# Mutations in a minibinder against integration host factor subunit beta

The binder covers a surface of bacterial integration host factor subunit beta formed by one helix and the neighbouring strand and loops. All structures and outcomes here are computed predictions, with no experimental check.

Target sequence: MSFSRRPKVTKSDIVDQISLNIKNSNERLEKKYIRLVVDAFFEELKNSLCLNNIIEFRSFGTFELRKRKGRQNARNPQTGEYVNVDDHHVAYFRPGKDLKERVWSIKG

Starting binder, 64 residues: SMPVSEMSIDEMRALAEEFKKRPELREAAEAAERLLDKAEKEGGISQERIFAAAILRVLRRLAS

Modelled complex:
């Protein structure tokens, strides 16, 4: 059997790890405040991205929207029907140099 | 009121000044101001602007 799934790390798991890192630095911050800040960060990231901003995080990467060209009169091979796909945007993340180098070095 | 994500840097500074009037929020508001100072020196949307906006969103929620 070749079935395998990698464990999923959630936002809650990240909040737990942040809390541990803070304690290791002789600081203390209640986890509920850590969660509020993490939630707020993702909300602000989404809002800024939806304003079509390019958002760079140094030593990590860049978030931006990319335009995708629509397609007219695409034929659905299952139904034979013709549909139009409108021009649209997709969210795109481009890793920075430091992250690319770290990812390159991982095993497996 | 205006969502923080739509505020200019100057509007975010004004919001931070309001939170500085509350002693329990002052330290976080000053941190946001320092981040806004760095963000203003850079083109585009810097990580500092995103971090400041996140702090101010939390402070607004705590103050409500």
């Amino acid at each position: 059997m070749s079935f395998s799934r990698r464990p999923k790390v959630t936002k809650s798991d990240i909040v737990d790890q942040i809390s541990l890192n803070i304690k290791n630095s002789n600081e203390r911050l209640e986890k509920k405040y850590i969660r509020l800040v993490v939630d707020a960060f993702f909300e602000e990231l989404k809002n800024s991205l939806c304003l079509n901003n390019i958002i760079e995080f140094r030593s990590f990467g860049t978030f931006e929207l990319r335009k995708r060209k629509g397609r007219q009169n695409a034929r659905n091979p299952q139904t034979g029907e013709y549909v139009n796909v409108d021009d649209h945007h997709v969210a795109y993340f481009r890793p920075g140099k430091d992250l690319k180098e770290r990812v390159w070095s991982i095993k497996g | 009121s205006m969502p923080v994500s739509e505020m200019s840097i100057d509007e975010m500074r004004a919001l931070a000044e309001e939170f500085k009037k509350r002693p329990e929020l002052r330290e976080a508001a000053e941190a946001a101001e320092r981040l806004l100072d760095k963000a203003e020196k850079e083109g585009g949307i810097s990580q500092e602007r995103i971090f400041a906006a996140a702090i101010l969103r939390v402070l607004r929620r705590l103050a409500s």

The target helix presents nonpolar Leu36, Val37, Ala40, Phe41 and Leu45 alongside acidic Glu43 and Glu44. The adjoining stretch runs from Asn53 to Arg58. Mutations are in the binder, and each candidate is compared with the parent sequence, the best design up to that point.

## p.Met2Ile + p.Ile45Val + p.Gln47Phe

With p.Met2Ile + p.Ile45Val + p.Gln47Phe, predicted binding to the target rises. Loop residue Val45 keeps its predecessor's contact with target Asn53, adds Ile55 and forms a backbone hydrogen bond with Glu56. In binder helix 3, Gln47 lay against target Phe57 and Arg58, hydrogen bonding to the latter's backbone; Phe47 instead meets Phe41 and Phe57, a plausible aromatic fit. Position 2 has no lasting contact either way.

Binder Ile50 gains target Glu44 and Leu45, while binder Phe51 loosens from both target phenylalanines. The mutations' separate contributions are unknown, and all three enter the parent sequence.

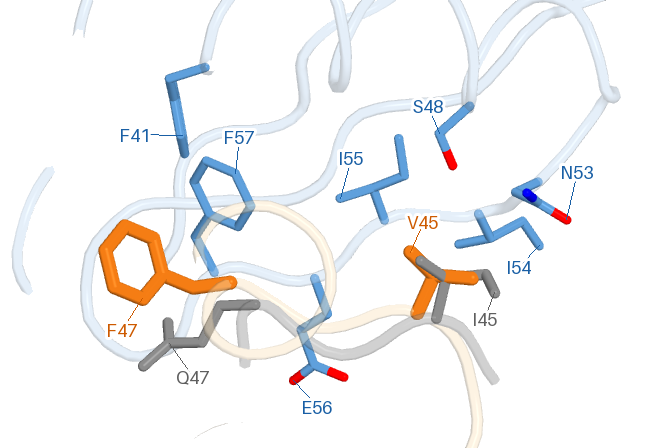
Binder p.Ile45Val + p.Gln47Phe near target Phe41, Ile55, Glu56 and Phe57, with old side chains gray, new ones orange and target residues blue. Here and below, any dashes link polar atoms that lie close in one sampled model; the description keeps to bonds found in a majority of the models.

## p.Ser64Gln

For p.Ser64Gln, the modelled interface binds about as well. Neither terminal residue holds the target. Binder Glu48 loses its salt bridge to target Arg58, suggesting that this pair is dispensable. The parent stays.

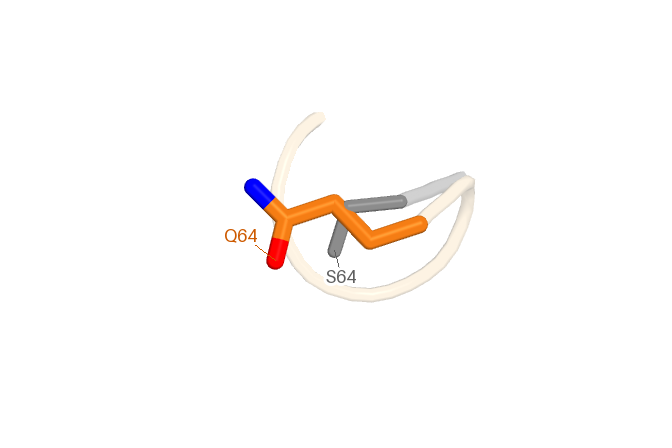
Binder p.Ser64Gln, with no target residue close enough to draw.

## p.Glu48Arg + p.Ala53Met

Predicted affinity for p.Glu48Arg + p.Ala53Met is severely compromised, and no reliable complex emerges. Arg48 may repel target Arg58, its former salt-bridge partner, while methionine may crowd target Glu44 where alanine fitted. Neither is kept.

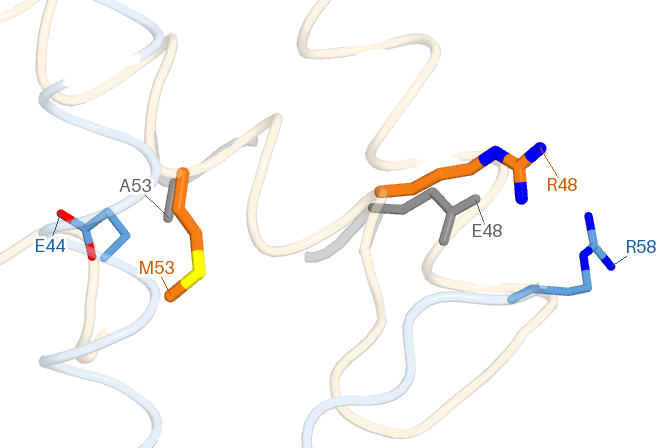
Binder p.Ala53Met + p.Glu48Arg with target Glu44 and Arg58.

## p.Glu48Ile + p.Ile50Thr + p.Ala54Glu

With p.Glu48Ile + p.Ile50Thr + p.Ala54Glu, computed binding drops sharply, leaving the placement uncertain. Ile48 cannot form a salt bridge, and Thr50 offers less nonpolar surface to target Phe41 and Leu45. Glu54 would put a charge against target Ala40 and Phe41. Any could contribute, and all are discarded.

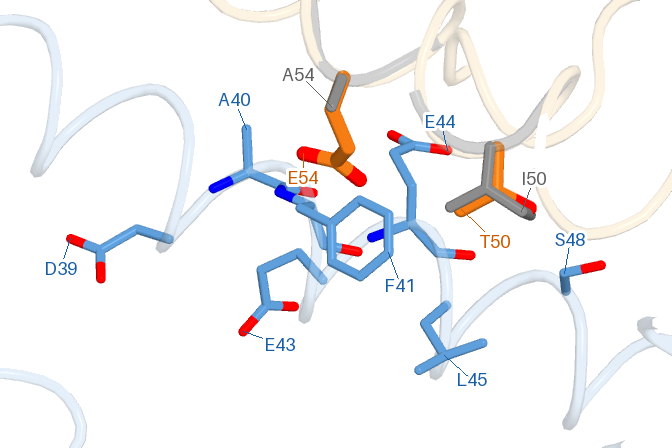
Binder p.Ile50Thr + p.Ala54Glu overlaid on the parent pose, near target Ala40, Phe41, Glu44 and Leu45.

## p.Glu42Asn + p.Glu48Asp + p.Ala53Ser

The p.Glu42Asn + p.Glu48Asp + p.Ala53Ser variant is predicted to bind much worse. Both salt bridges to target Arg58 disappear, as Asn42 in helix 2 is neutral and Asp48 perhaps too short. Ser53 adds a hydrogen bond to target Glu44, apparently without compensating. The parent is retained.

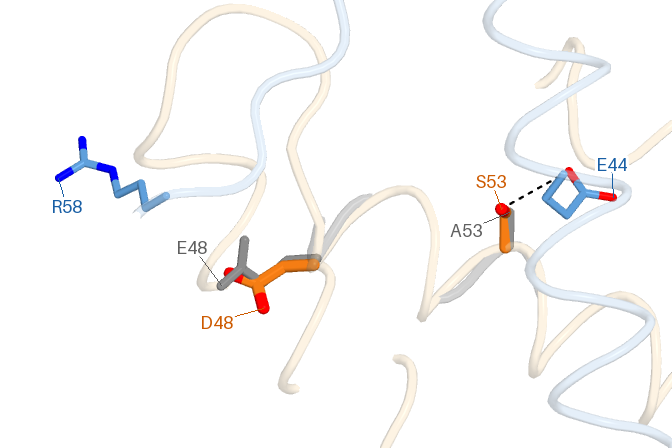
Binder p.Ala53Ser + p.Glu48Asp with target Glu44 and Arg58.

## p.Phe51Ile

Modelled affinity for p.Phe51Ile is greatly reduced. Phe51 only grazed target Val37 and Phe41; Ile51 rests on Phe41, but binder Ile50 loses target Leu45. Isoleucine branches close to the backbone, which may suit this helical site poorly. It is not adopted.

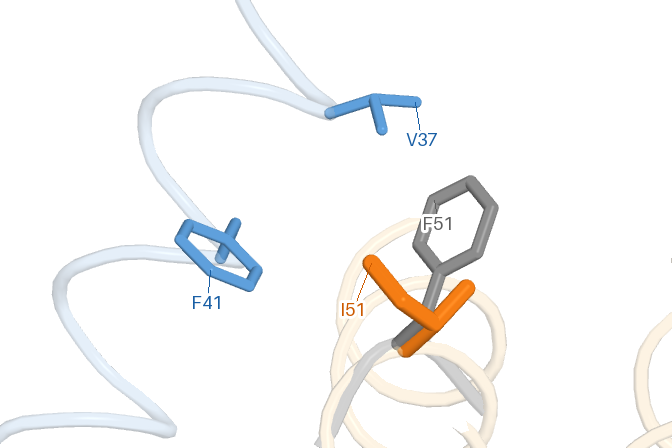
Binder p.Phe51Ile beside target Val37 and Phe41.

## p.Ser46Lys

With p.Ser46Lys, predicted binding holds roughly steady. The loop serine skimmed target Glu56 and Phe57. Lysine forms a salt bridge with Glu56, and binder Phe51 settles against target Val37. Water may compete with the new charge pair, limiting its value. The parent is unchanged.

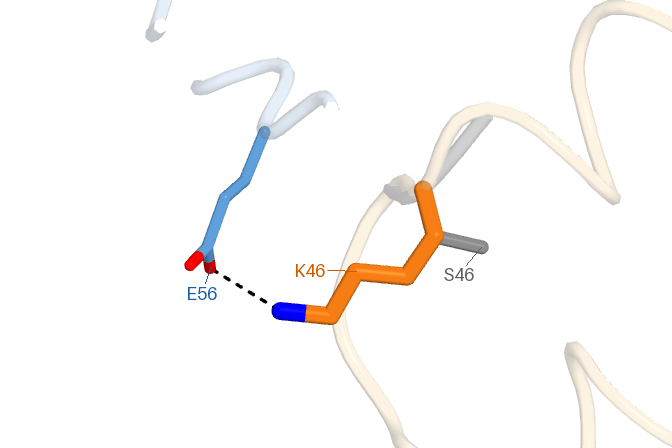
Binder p.Ser46Lys beside target Glu56.

## p.Val45Tyr + p.Ala54Arg

For p.Val45Tyr + p.Ala54Arg, the computed interface binds far worse and has no dependable arrangement. Tyrosine may disrupt the backbone pairing that Val45 made with target Glu56. Arginine seems too large and charged for alanine's place against target Ala40 and Phe41. Both are dropped.

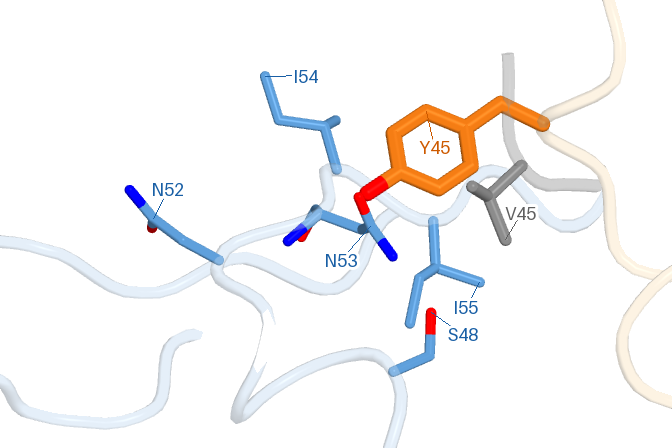
Binder p.Val45Tyr overlaid on the parent pose, near target Asn53, Ile54 and Ile55.

## p.Phe47Arg + p.Ile50Val

Expected affinity for p.Phe47Arg + p.Ile50Val falls steeply, with no trustworthy docking. Both original residues contacted target Phe41. Arginine replaces an aromatic ring with a positive charge near target Arg58, and valine trims the neighbouring side chain, probably weakening the hydrophobic cluster. Neither is retained.

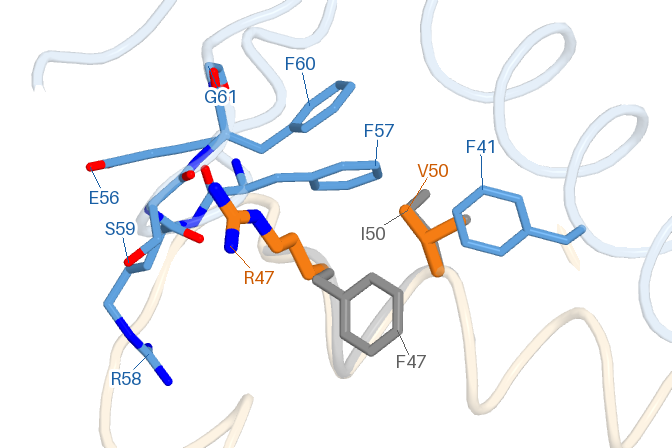
Binder p.Ile50Val + p.Phe47Arg overlaid on the parent pose, near target Phe41, Phe57 and Arg58.

## p.Ile50Phe + p.Ala53His + p.Ala54Leu

With p.Ile50Phe + p.Ala53His + p.Ala54Leu, modelled binding drops heavily, and the complex is poorly defined. All three enlarge side chains that already lay against the target helix at Ala40, Phe41, Glu44 or Leu45. The combined bulk may force the helices apart. The parent stands.

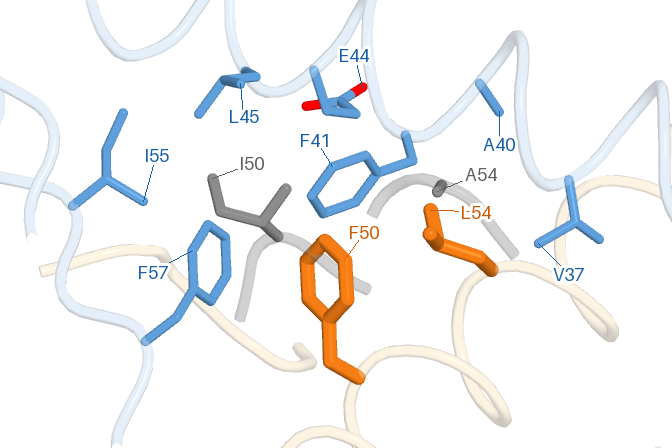
Binder p.Ala54Leu + p.Ile50Phe near target Ala40, Phe41, Glu44 and Leu45.

## p.Ser5Lys + p.Phe47Met + p.Ile50Asn

The p.Ser5Lys + p.Phe47Met + p.Ile50Asn candidate is expected to bind much worse, and cannot be placed reliably. Ser5 touched target Asn47, while binder Phe47 and Ile50 covered target Phe41. Losing the ring and putting a polar amide against this nonpolar patch could both be costly. None is kept.

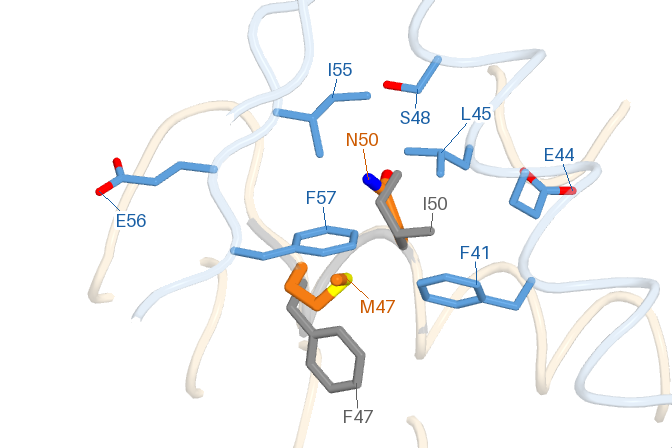
Binder p.Ile50Asn + p.Phe47Met overlaid on the parent pose, near target Phe41, Leu45 and Phe57.

## p.Ile50Val + p.Phe51Tyr

Computed affinity for p.Ile50Val + p.Phe51Tyr is strongly compromised. Val50 keeps target Phe41, Glu44 and Leu45 and adds Phe57, while Tyr51 remains as marginal as phenylalanine. The bridge from binder Glu48 to target Arg58 goes, but its earlier loss was tolerated, so the contacts explain little. The parent stays.

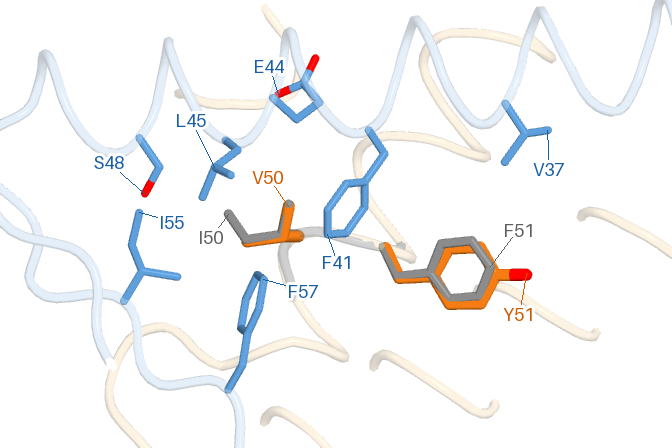
Binder p.Ile50Val + p.Phe51Tyr near target Val37, Phe41, Leu45 and Phe57.

## p.Ser46Asn

With p.Ser46Asn, binding rises in the prediction. Asparagine, like serine, only brushes target Glu56 and Phe57, so contacts do not account for the gain. It might stabilize the loop entering helix 3. Asn46 joins the parent sequence.

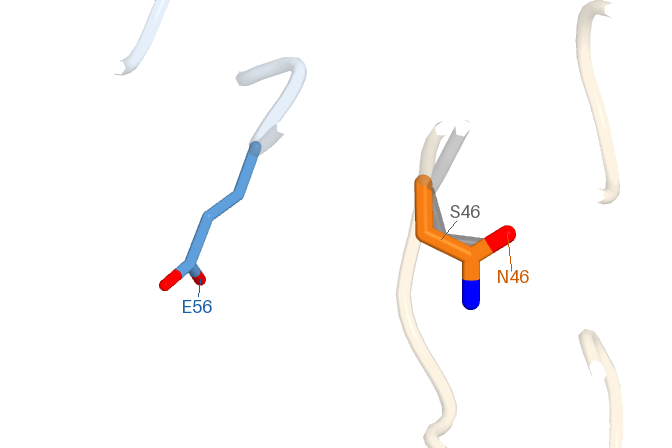
Binder p.Ser46Asn beside target Glu56.

## p.Phe51Tyr

For p.Phe51Tyr alone, the modelled interface binds worse. Both rings make only glancing contact with target Val37 and Phe41, and the added hydroxyl may be unwelcome in these nonpolar surroundings. The milder loss hints that Val50 contributed to the earlier pair's decline, although the parents differ. Phe51 remains.

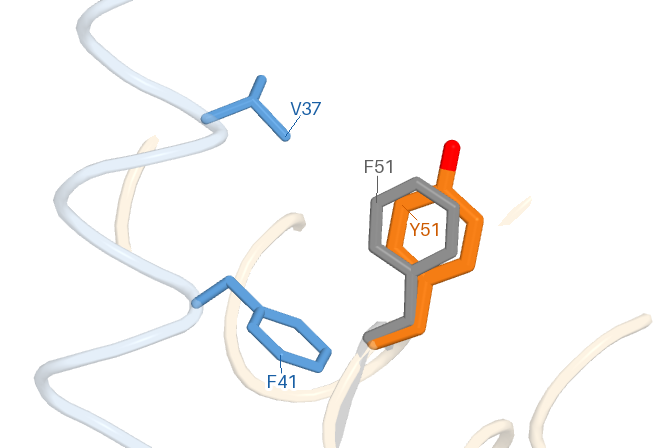
Binder p.Phe51Tyr beside target Val37 and Phe41.

## p.Val45Ile + p.Ile50Asn + p.Arg57Ala

Predicted affinity for p.Val45Ile + p.Ile50Asn + p.Arg57Ala is far lower, without a credible bound structure. Position 45 reverts to its starting residue, and Asn50 again replaces a hydrophobic contact with target Phe41. Ala57 cannot make arginine's salt bridge to target Glu44. Their effects are inseparable, and all are discarded.

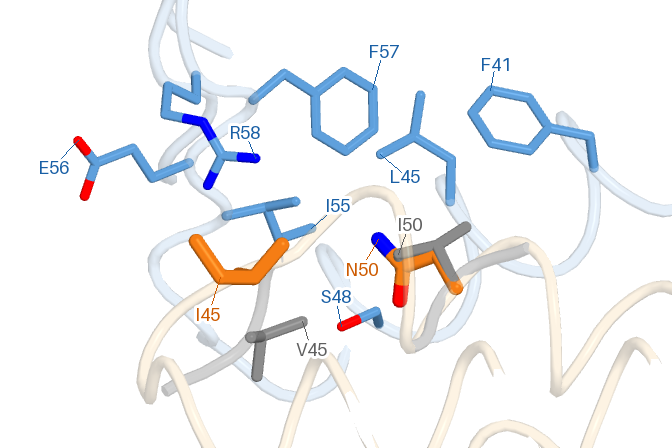
Binder p.Ile50Asn + p.Val45Ile overlaid on the parent pose, near target Phe41, Leu45, Ile55 and Phe57.

## p.Ala28Lys + p.Phe51Leu

With p.Ala28Lys + p.Phe51Leu, computed binding rises. In helix 2, Lys28 reaches target Tyr33, whereas alanine had no lasting contact; binder Val58 also gains Tyr33. Leu51 nestles against target Phe41, which phenylalanine only grazed. Isoleucine made that contact too, so leucine's shape and greater helix preference may matter. Neither mutation is isolated, and both enter the parent sequence.

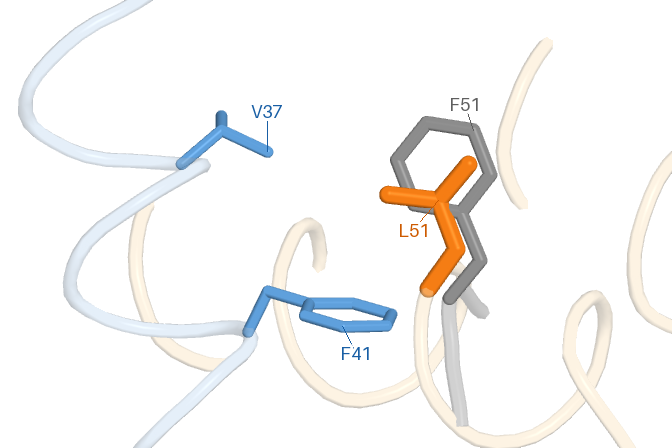
Binder p.Phe51Leu beside target Val37 and Phe41.

## p.Lys28Phe + p.Arg57Asp

The p.Lys28Phe + p.Arg57Asp variant binds much worse in the model. Asp57 turns the salt bridge with target Glu44 into a likely repulsion. Phe28 shifts from target Tyr33 to Leu29, and binder Val58 also loses Tyr33. New contacts from binder Ser5 to target Glu44 and binder Glu42 to target Arg58 appear insufficient. The parent is retained.

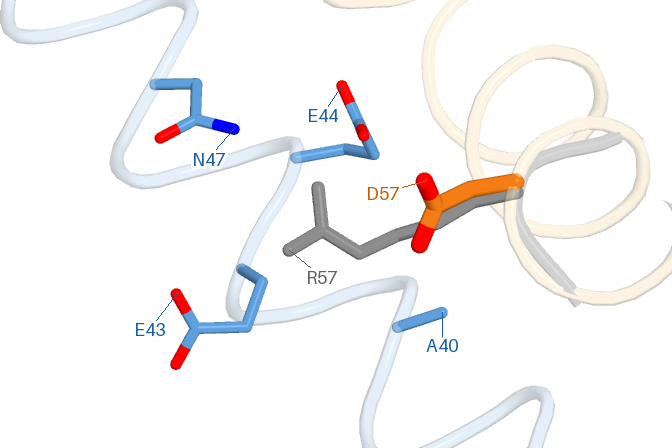
Binder p.Arg57Asp near target Ala40, Glu43 and Glu44.

## p.Ser5Asp + p.Leu51Glu + p.Ala54Leu

Modelled affinity for p.Ser5Asp + p.Leu51Glu + p.Ala54Leu is severely reduced, and the binding geometry is unresolved. Asp5 adds charge where serine touched target Asn47. Glu51 would place a carboxylate against target Phe41, and Leu54 may crowd target Ala40. None is carried forward.

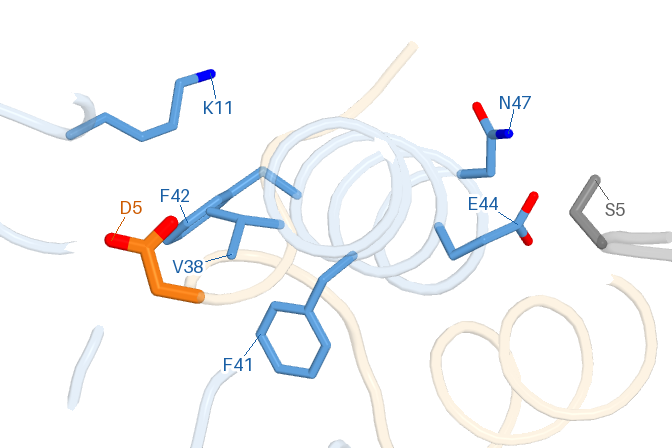
Binder p.Ser5Asp overlaid on the parent pose, near target Lys11, Glu44 and Asn47.

## The resulting design and the target's preferences

The best design carries p.Met2Ile + p.Ala28Lys + p.Ile45Val + p.Ser46Asn + p.Gln47Phe + p.Phe51Leu. It is predicted to bind far better than the start, with a confidently modelled interface.

Final binder: SIPVSEMSIDEMRALAEEFKKRPELREKAEAAERLLDKAEKEGGVNFERILAAAILRVLRRLAS

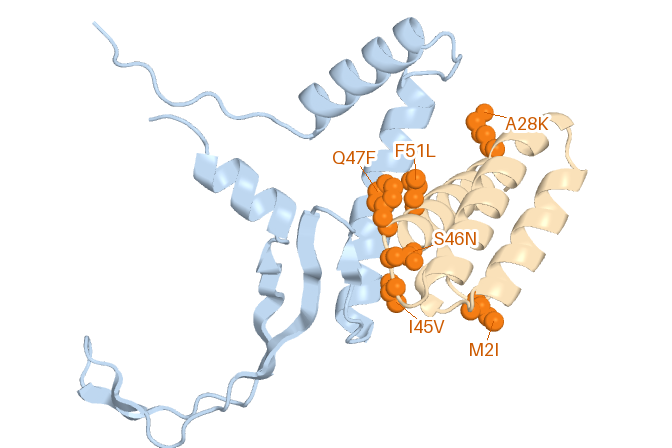
The final complex, with the target pale blue, the binder pale orange and side chains that differ from the start as orange spheres.

The predictions favor a closely fitted hydrophobic face on binder helix 3. Phe47, Ile50, Leu51 and Ala54 surround target Phe41, while Ile55 and Val58 cover target Val37. Position 47 appears to suit an aromatic ring, 50 isoleucine, 51 leucine, and 53 and 54 small alanines. Much of this is inferred from combined mutations.

Around that core, the models favor binder Arg57 opposite target Glu44 and binder Glu42 opposite target Arg58. In the loop, they favor Val45, whose backbone pairs with target Glu56, followed by Asn46. Binder Lys28 extends the interface to target Tyr33.

The predictions argue against polar or charged groups on the Phe41 patch, extra bulk at binder positions 53 and 54, isoleucine or tyrosine at 51, and an acid at 57 facing target Glu44.